Scientist: How does a small helical binder grip a surface where greasy side chains sit among charges and exposed backbone? That is the problem posed by this site on a bacterial transcriptional activator domain-containing protein from an Acidobacteriota bacterium.

The target sequence is: MNLHFRLGRALLLESHAAEVLAEARKEFEAELKLNPQDAVAEYEIGQILLTENKPADAGPHLERAVARSPDFPEALISLAKMRADSRKYADAIRMLEHAVELQPLNESAHYNLMLAYRNAGRGDDALREKAAIDKLQRPPQGEFTEFLKKLGEKAPSQ

The starting minibinder is: SAEDRLAAELREELTRQFLKMLENIIQFPLKARENFRLLRRDLREVRRIVKNSDRFSPRNKQAFFDLIDKLEAIIERLEPIVLARARRIRQ

A model of the two together, with the target as the first chain:
């Protein structure tokens, strides 16, 4: 897998989210018309509304997404952030703890849980989450040092 | 030449290691600013080692510098994108 492919994938993901929101919303709204219980469609509409800076409109969609699919980490995180913005920290913490249980490597879940703990006055819990975030980094170990050693080898004395 | 082959193999390995480090940075955006700083530092160290090497011809050294310049340009392009992703996580 070459660098161009990896770079292209990252740019496409960013571009996709920014450029196709209106069409995606129409598709998710049509899906809900056919399947009113589709939690993913509710979540996606909620996320689009948040991107459009319409949190009051997004809230009911995110609430329905979590109600229909209680083990939906992305929806839990989004709804919890809204609860924290309204200073409902106990609710936010409960949802974020569940999201961390579902996806222990989710950086956004840990970060928002850390903030919710801090804002709720639970500093020791926030420090544990900060440590968890720091551990999520998994840089390559040893291999680059070995490469540097090979690169720096002296010319043969012969 | 055996030198040319070795230099080319080491440039391929540098590219591979860079891609592994970059992939990790992209996966964990909250630490991206520091991790890009460290990645730039790593490239500076590669440049220093190549510059001071007695193993490589000037032509092969230049090929390393050209590769490093290209990798640094990739960092400049990607860092704003990854930092924007970090900001969305933090709101």

Colleague: All the structures and binding effects here are computed, not measured. Initially, the binder's first two helices lie against the target's Phe144, Phe147, Leu148 and Leu151, while its first loop reaches the target's Glu107 and Tyr111. Each variant mutates the incumbent, the best binder so far, and is compared with it.

Scientist: What does R59K do? The binder's Arg59, in helix 3, has no steady target contact.

Colleague: Computed binding is essentially unchanged. Lysine keeps the charge and likewise stays off the target, so the start remains the incumbent.

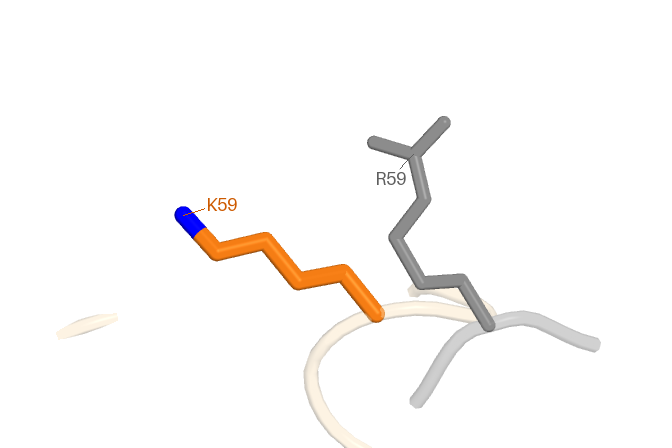
R59K, with no target residue near enough to draw; close-ups show old side chains gray, new ones orange and target residues blue. Here and below, any dashes link polar atoms that lie close in one sampled model; only those that persist from model to model count as bonds in the text.

Scientist: And E13Q, L19F and K31R? In helix 1, Glu13 touches the target's Phe147 and Leu19 has no steady partner. Loop residue Lys31 meets the target's Gln137 and forms a salt bridge with its Asp134.

Colleague: The prediction hardly moves. The old contacts survive, and Arg31 adds a hydrogen bond to Gln137 without evident benefit.

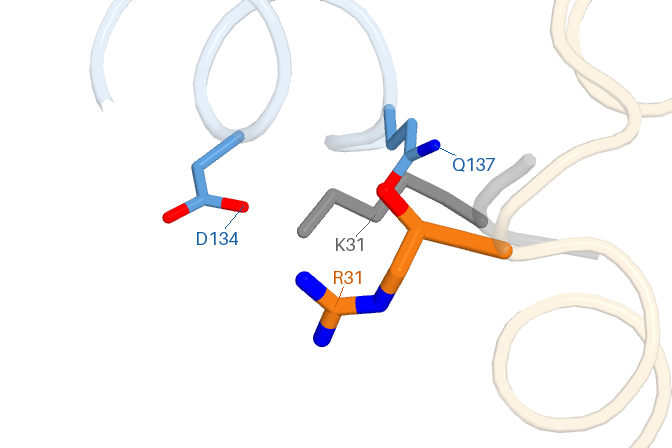
K31R beside target Asp134 and Gln137.

Scientist: What about L14R, N24D and Q91M? In helix 1, Leu14 rests on the target's Phe147 and Asn24 hydrogen-bonds to its Arg138 backbone. Terminal Gln91 grazes the target's Lys81.

Colleague: This is expected to be a weaker binder, and no reliable bound arrangement emerges. A charge beside an aromatic ring or the loss of asparagine's hydrogen-bond donor could be responsible, but neither is isolated.

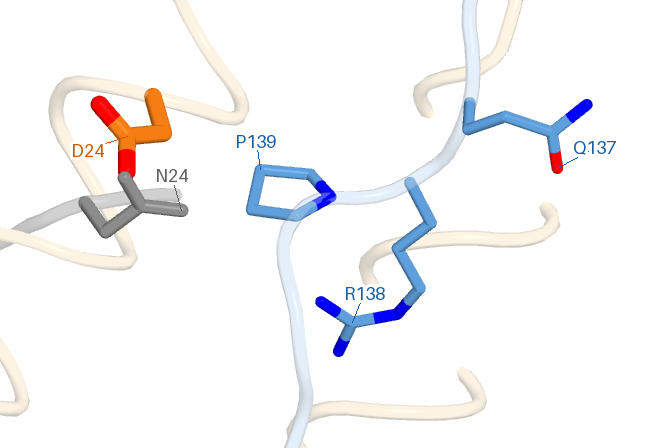
N24D near target Gln137, Arg138 and Pro139.

Scientist: F56Q changes a loop phenylalanine lying against the target's Leu151. Does that matter?

Colleague: Computed binding stays about level. Gln56 loses the contact, perhaps tolerably because several other binder residues surround Leu151.

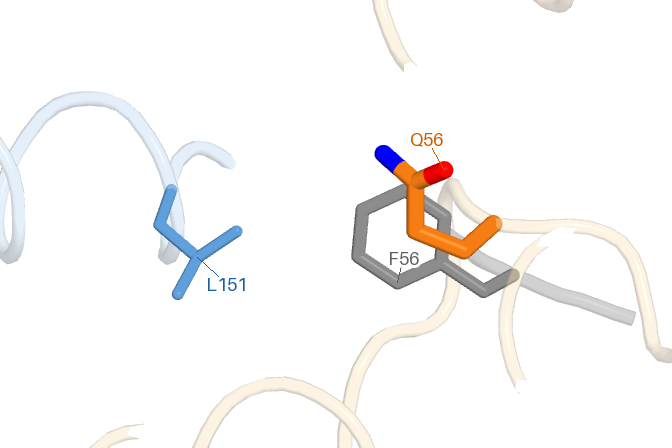
F56Q beside target Leu151.

Scientist: In helix 2, Asp42 sits against the target's Phe144. What happens with D42N?

Colleague: Computed binding goes up sharply, making this the incumbent. Asn42 keeps that contact and hydrogen-bonds to the target's Gln141. A neutral amide probably costs less to shield from water beside a ring than a carboxylate does, and it can donate hydrogen bonds.

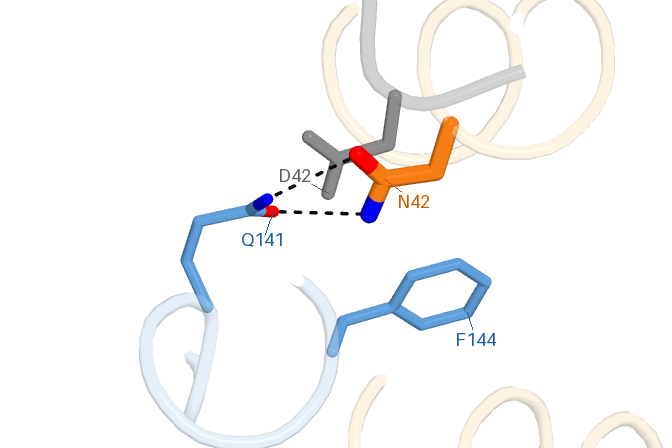
D42N with target Gln141 and Phe144.

Scientist: How about E23K with N24H? Glu23 has no steady partner, while Asn24 now touches the target's Pro139 and bonds to its Leu136 backbone.

Colleague: The pair is expected to make a stronger binder and is carried forward. His24 hydrogen-bonds to the target backbone at Leu136 and Arg138, and lies along Gln137 through Pro140. A polar ring offering both bonding and packing is the likely reason, although Lys23, still off the target, may contribute.

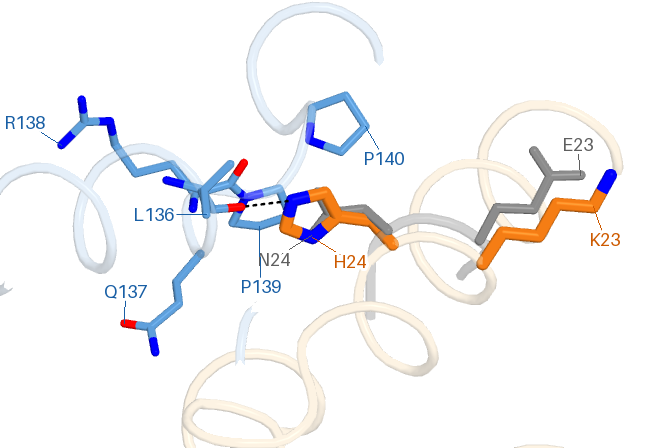
N24H and E23K, with target Leu136 through Pro140.

Scientist: Take L10M, H24L and Q91M. Besides those histidine contacts, Leu10 in helix 1 touches the target's Lys150 and Leu151, and Gln91 bonds through its backbone to the target's Lys81.

Colleague: Computed binding goes down steeply. Met10 adds the target's Phe147, Met91 only skims Lys81, and Leu24 retains just Pro140. Leucine's side chain cannot hydrogen-bond, which plausibly explains much of the joint loss.

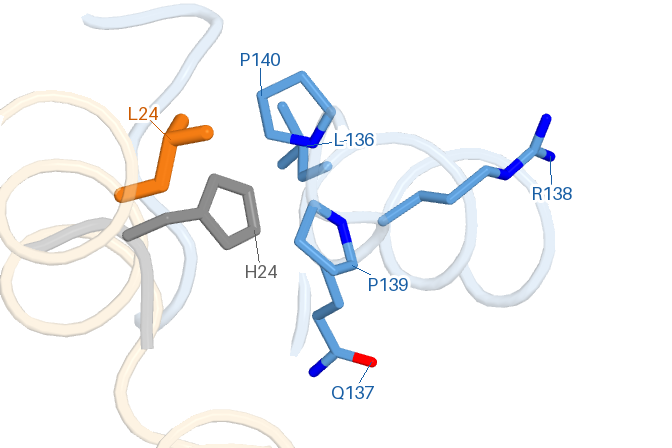
H24L beside target Leu136 through Pro140.

Scientist: Suppose L10M comes with N42D and V46A. Leu10 and Asn42 sit as before, and Val46, in helix 2, touches the target's Phe144 and Leu151.

Colleague: A weaker binder is expected. Met10 again reaches the target's Phe147, Ala46 makes only glancing contacts, and Asp42 loses the bond to its Gln141. Undoing the earlier gain at 42 is the natural suspect.

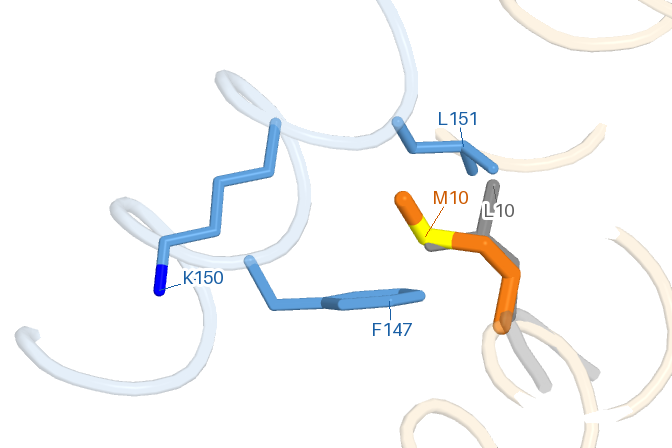
L10M with target Phe147, Lys150 and Leu151.

Scientist: And E12A, at a helix 1 position without steady target contact?

Colleague: Computed binding holds steady. Alanine suits helices and also stays clear of the target.

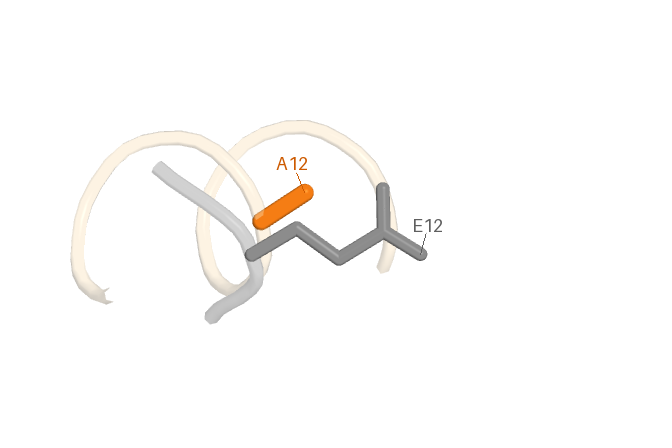
E12A, with no target residue near enough to draw.

Scientist: Loop residue Leu30 touches the target's Glu107 and Tyr111, with a backbone hydrogen bond to Glu107. What does L30G bring?

Colleague: Computed binding goes down. Gly30 preserves the hydrogen bond but loses the packing, and may also loosen the loop.

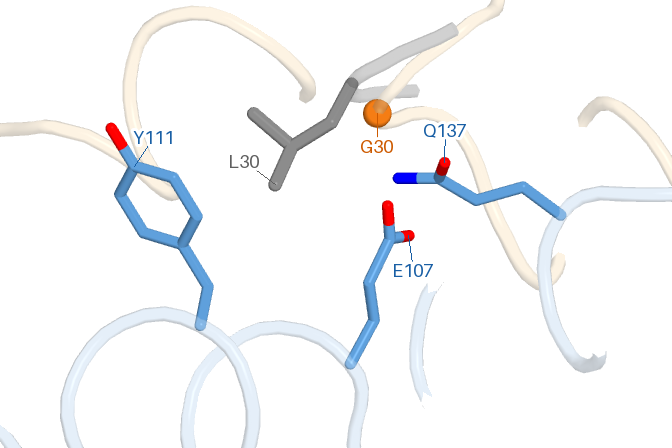
L30G near target Glu107, Tyr111 and Gln137.

Scientist: Consider M21F, N35L and E45I. Met21, in helix 1, contacts the target's Pro139, Pro140 and Phe144. In helix 2, Asn35 touches the target's Pro139 and bonds to its Gln137 backbone, and Glu45 meets its Leu148.

Colleague: Together they raise computed binding and become the incumbent. Phe21 covers both prolines and the target's Gln141, Leu35 keeps Pro139 without the hydrogen bond, and Ile45 keeps Leu148. Nonpolar partners probably suit these nonpolar surfaces, though the credit cannot be divided.

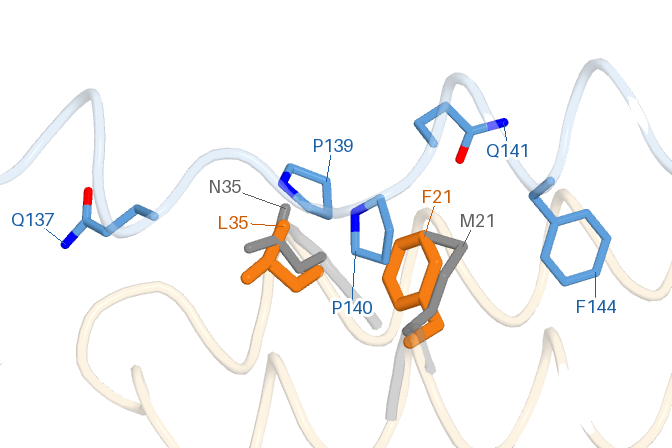
M21F and N35L with target Gln137, Pro139, Pro140, Gln141 and Phe144.

Scientist: What of H24S with F28K? His24 now bonds to the target backbone at Gln137 and Arg138, and loop residue Phe28 leans on the target's Glu107 and Leu136.

Colleague: That is expected to be a much weaker binder, with no dependable placement on the target. Removing both rings may strip away too much packing, but any account of the new contacts would be guesswork.

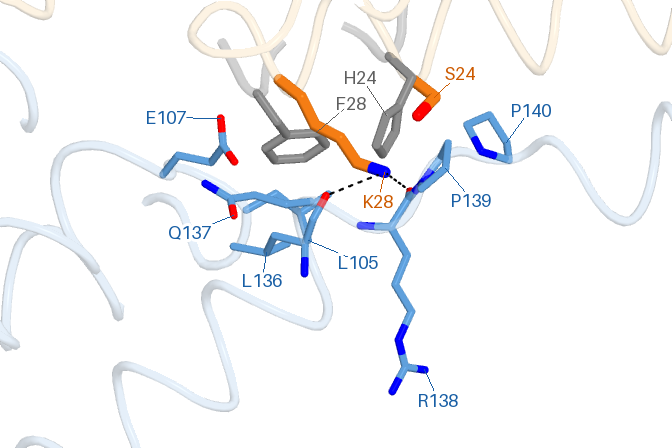
F28K and H24S near target Leu105, Glu107 and Leu136 through Pro140.

Scientist: And V46A alone, shortening the valine against the target's Phe144 and Leu151?

Colleague: Computed binding is much the same. Ala46 only brushes the target's Leu148 and Leu151, but the binder's Leu14 and Phe21 now reach Phe144, possibly compensating.

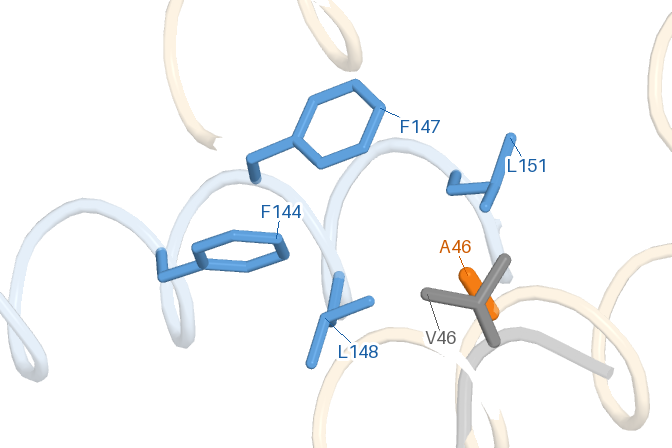
V46A with target Phe144, Phe147, Leu148 and Leu151.

Scientist: What if Q17R accompanies V46A? Gln17, in helix 1, contacts the target's Glu143, Phe144 and Phe147.

Colleague: No real change is predicted. Ala46 behaves as before, and Arg17 keeps its partners while adding a salt bridge to Glu143. Water competes for such charges, which may limit the benefit.

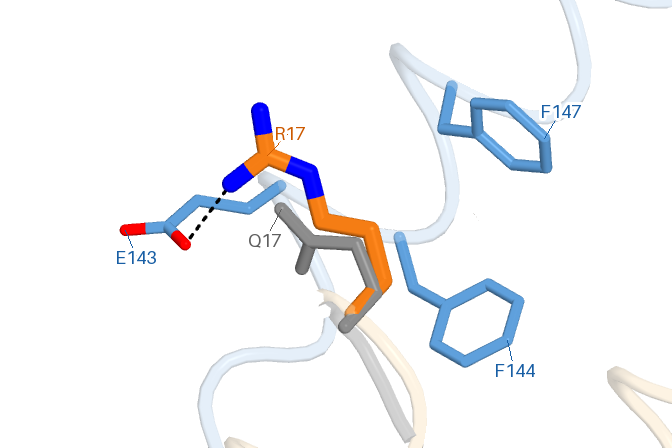
Q17R with target Glu143, Phe144 and Phe147.

Scientist: How do L14A and K31Q fare? Leu14 touches the target's Phe147, and Lys31 its Gln137.

Colleague: Computed binding goes down a long way. Both replacements keep their partners, so the contacts don't readily explain it. Alanine may underfill the space by Phe147, and the binder's Phe21 loses some packing, but the lost charge could matter too.

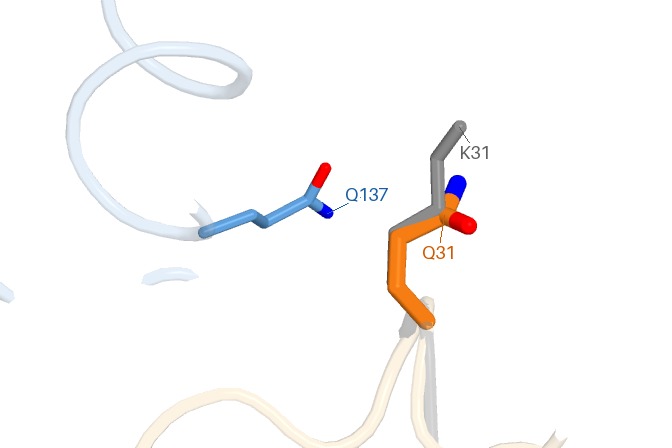
K31Q beside target Gln137.

Scientist: What about L30I, R55E and R88Y? Leu30 sits as before. Loop residue Arg55 bonds to the target backbone at Lys150 and Glu153 and lies along Glu153 through Ala155. Arg88, in helix 3, meets the target's His16 and Lys81.

Colleague: The expectation is a weaker binder. Ile30 retains leucine's contacts, but Glu55 touches only the target's Pro156, and Tyr88 shifts to its Gln47. Glutamate cannot replace arginine as a donor to backbone oxygens, which is one possible cause.

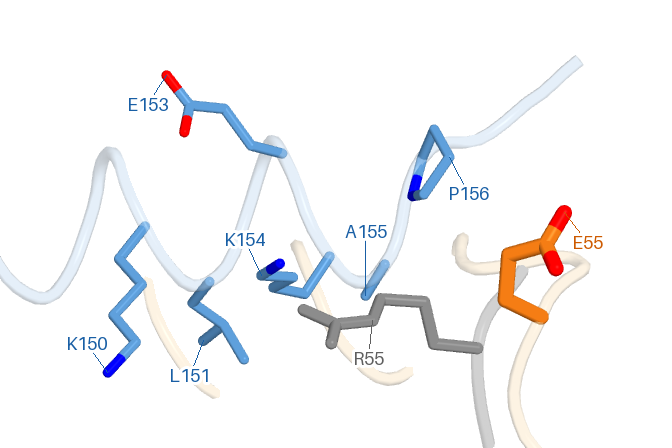
R55E near target Lys150, Leu151 and Glu153 through Pro156.

Scientist: And K20E with P29K? Lys20, in helix 1, touches the target's Pro140 and forms a salt bridge with its Glu143. Loop residue Pro29 grazes the target's Glu107.

Colleague: Computed binding goes down heavily. Lys29 gains a backbone hydrogen bond to Glu107, but Glu20 loses steady contact. Repulsion from Glu143 is plausible, as is a floppier loop without proline.

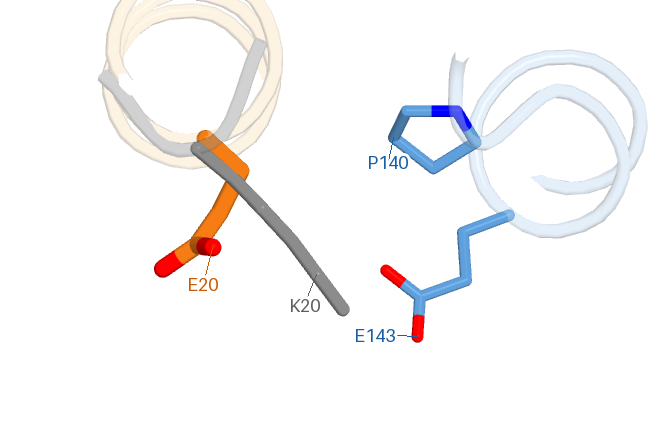
K20E near target Pro140 and Glu143.

Scientist: What does R85K do, at a helix 3 position with no steady partner?

Colleague: It leaves computed binding about where it is. Lysine conserves the charge and also stays off the target.

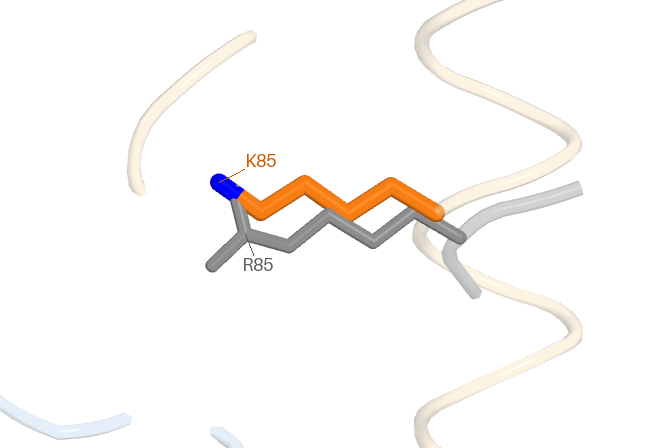
R85K, with no target residue near enough to draw.

Scientist: Which design comes out ahead?

Colleague: The one carrying M21F, E23K, N24H, N35L, D42N and E45I. It is expected to be a much stronger binder than the start, and its interface is confidently modelled.

Its sequence is: SAEDRLAAELREELTRQFLKFLKHIIQFPLKARELFRLLRRNLRIVRRIVKNSDRFSPRNKQAFFDLIDKLEAIIERLEPIVLARARRIRQ

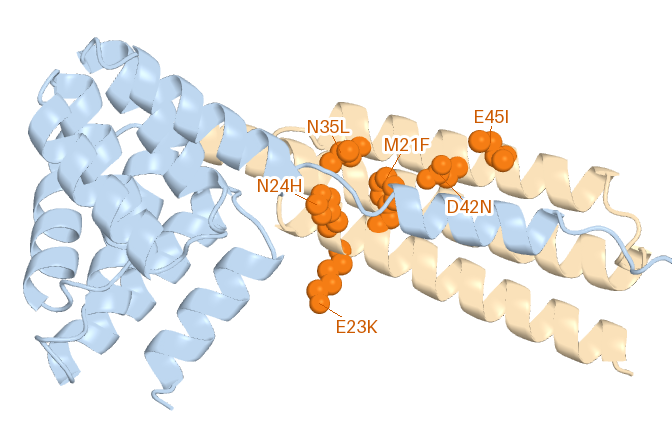
The final complex, with the target pale blue, the binder pale orange and side chains that differ from the start as orange spheres.

Scientist: So what does this target want from a binder?

Colleague: The predictions favor nonpolar cover with well-placed hydrogen bonds. The clearest single-mutation evidence supports neutral Asn42 by the target's Gln141 and Phe144, and the bulk of Leu30 against its Glu107 and Tyr111.

Combined mutations suggest a polar ring, His24, along the target backbone around Arg138, with hydrophobic Phe21 and Leu35 at its prolines and Ile45 on its Leu148. They also argue for keeping the binder's Leu14 and Phe28 for packing, Pro29 and Lys31 in the loop, and positive Lys20 and Arg55 near the target's Glu143 and Glu153.

The predictions disfavor aspartate at binder position 42 and glycine at 30 and, less certainly, glutamate at 20 or 55, shrinking or charging 14, and replacing the ring at 24. Positions 46 and 56 tolerate the substitutions tried, while extra polar contacts from 17 or 31 bring no clear computed gain.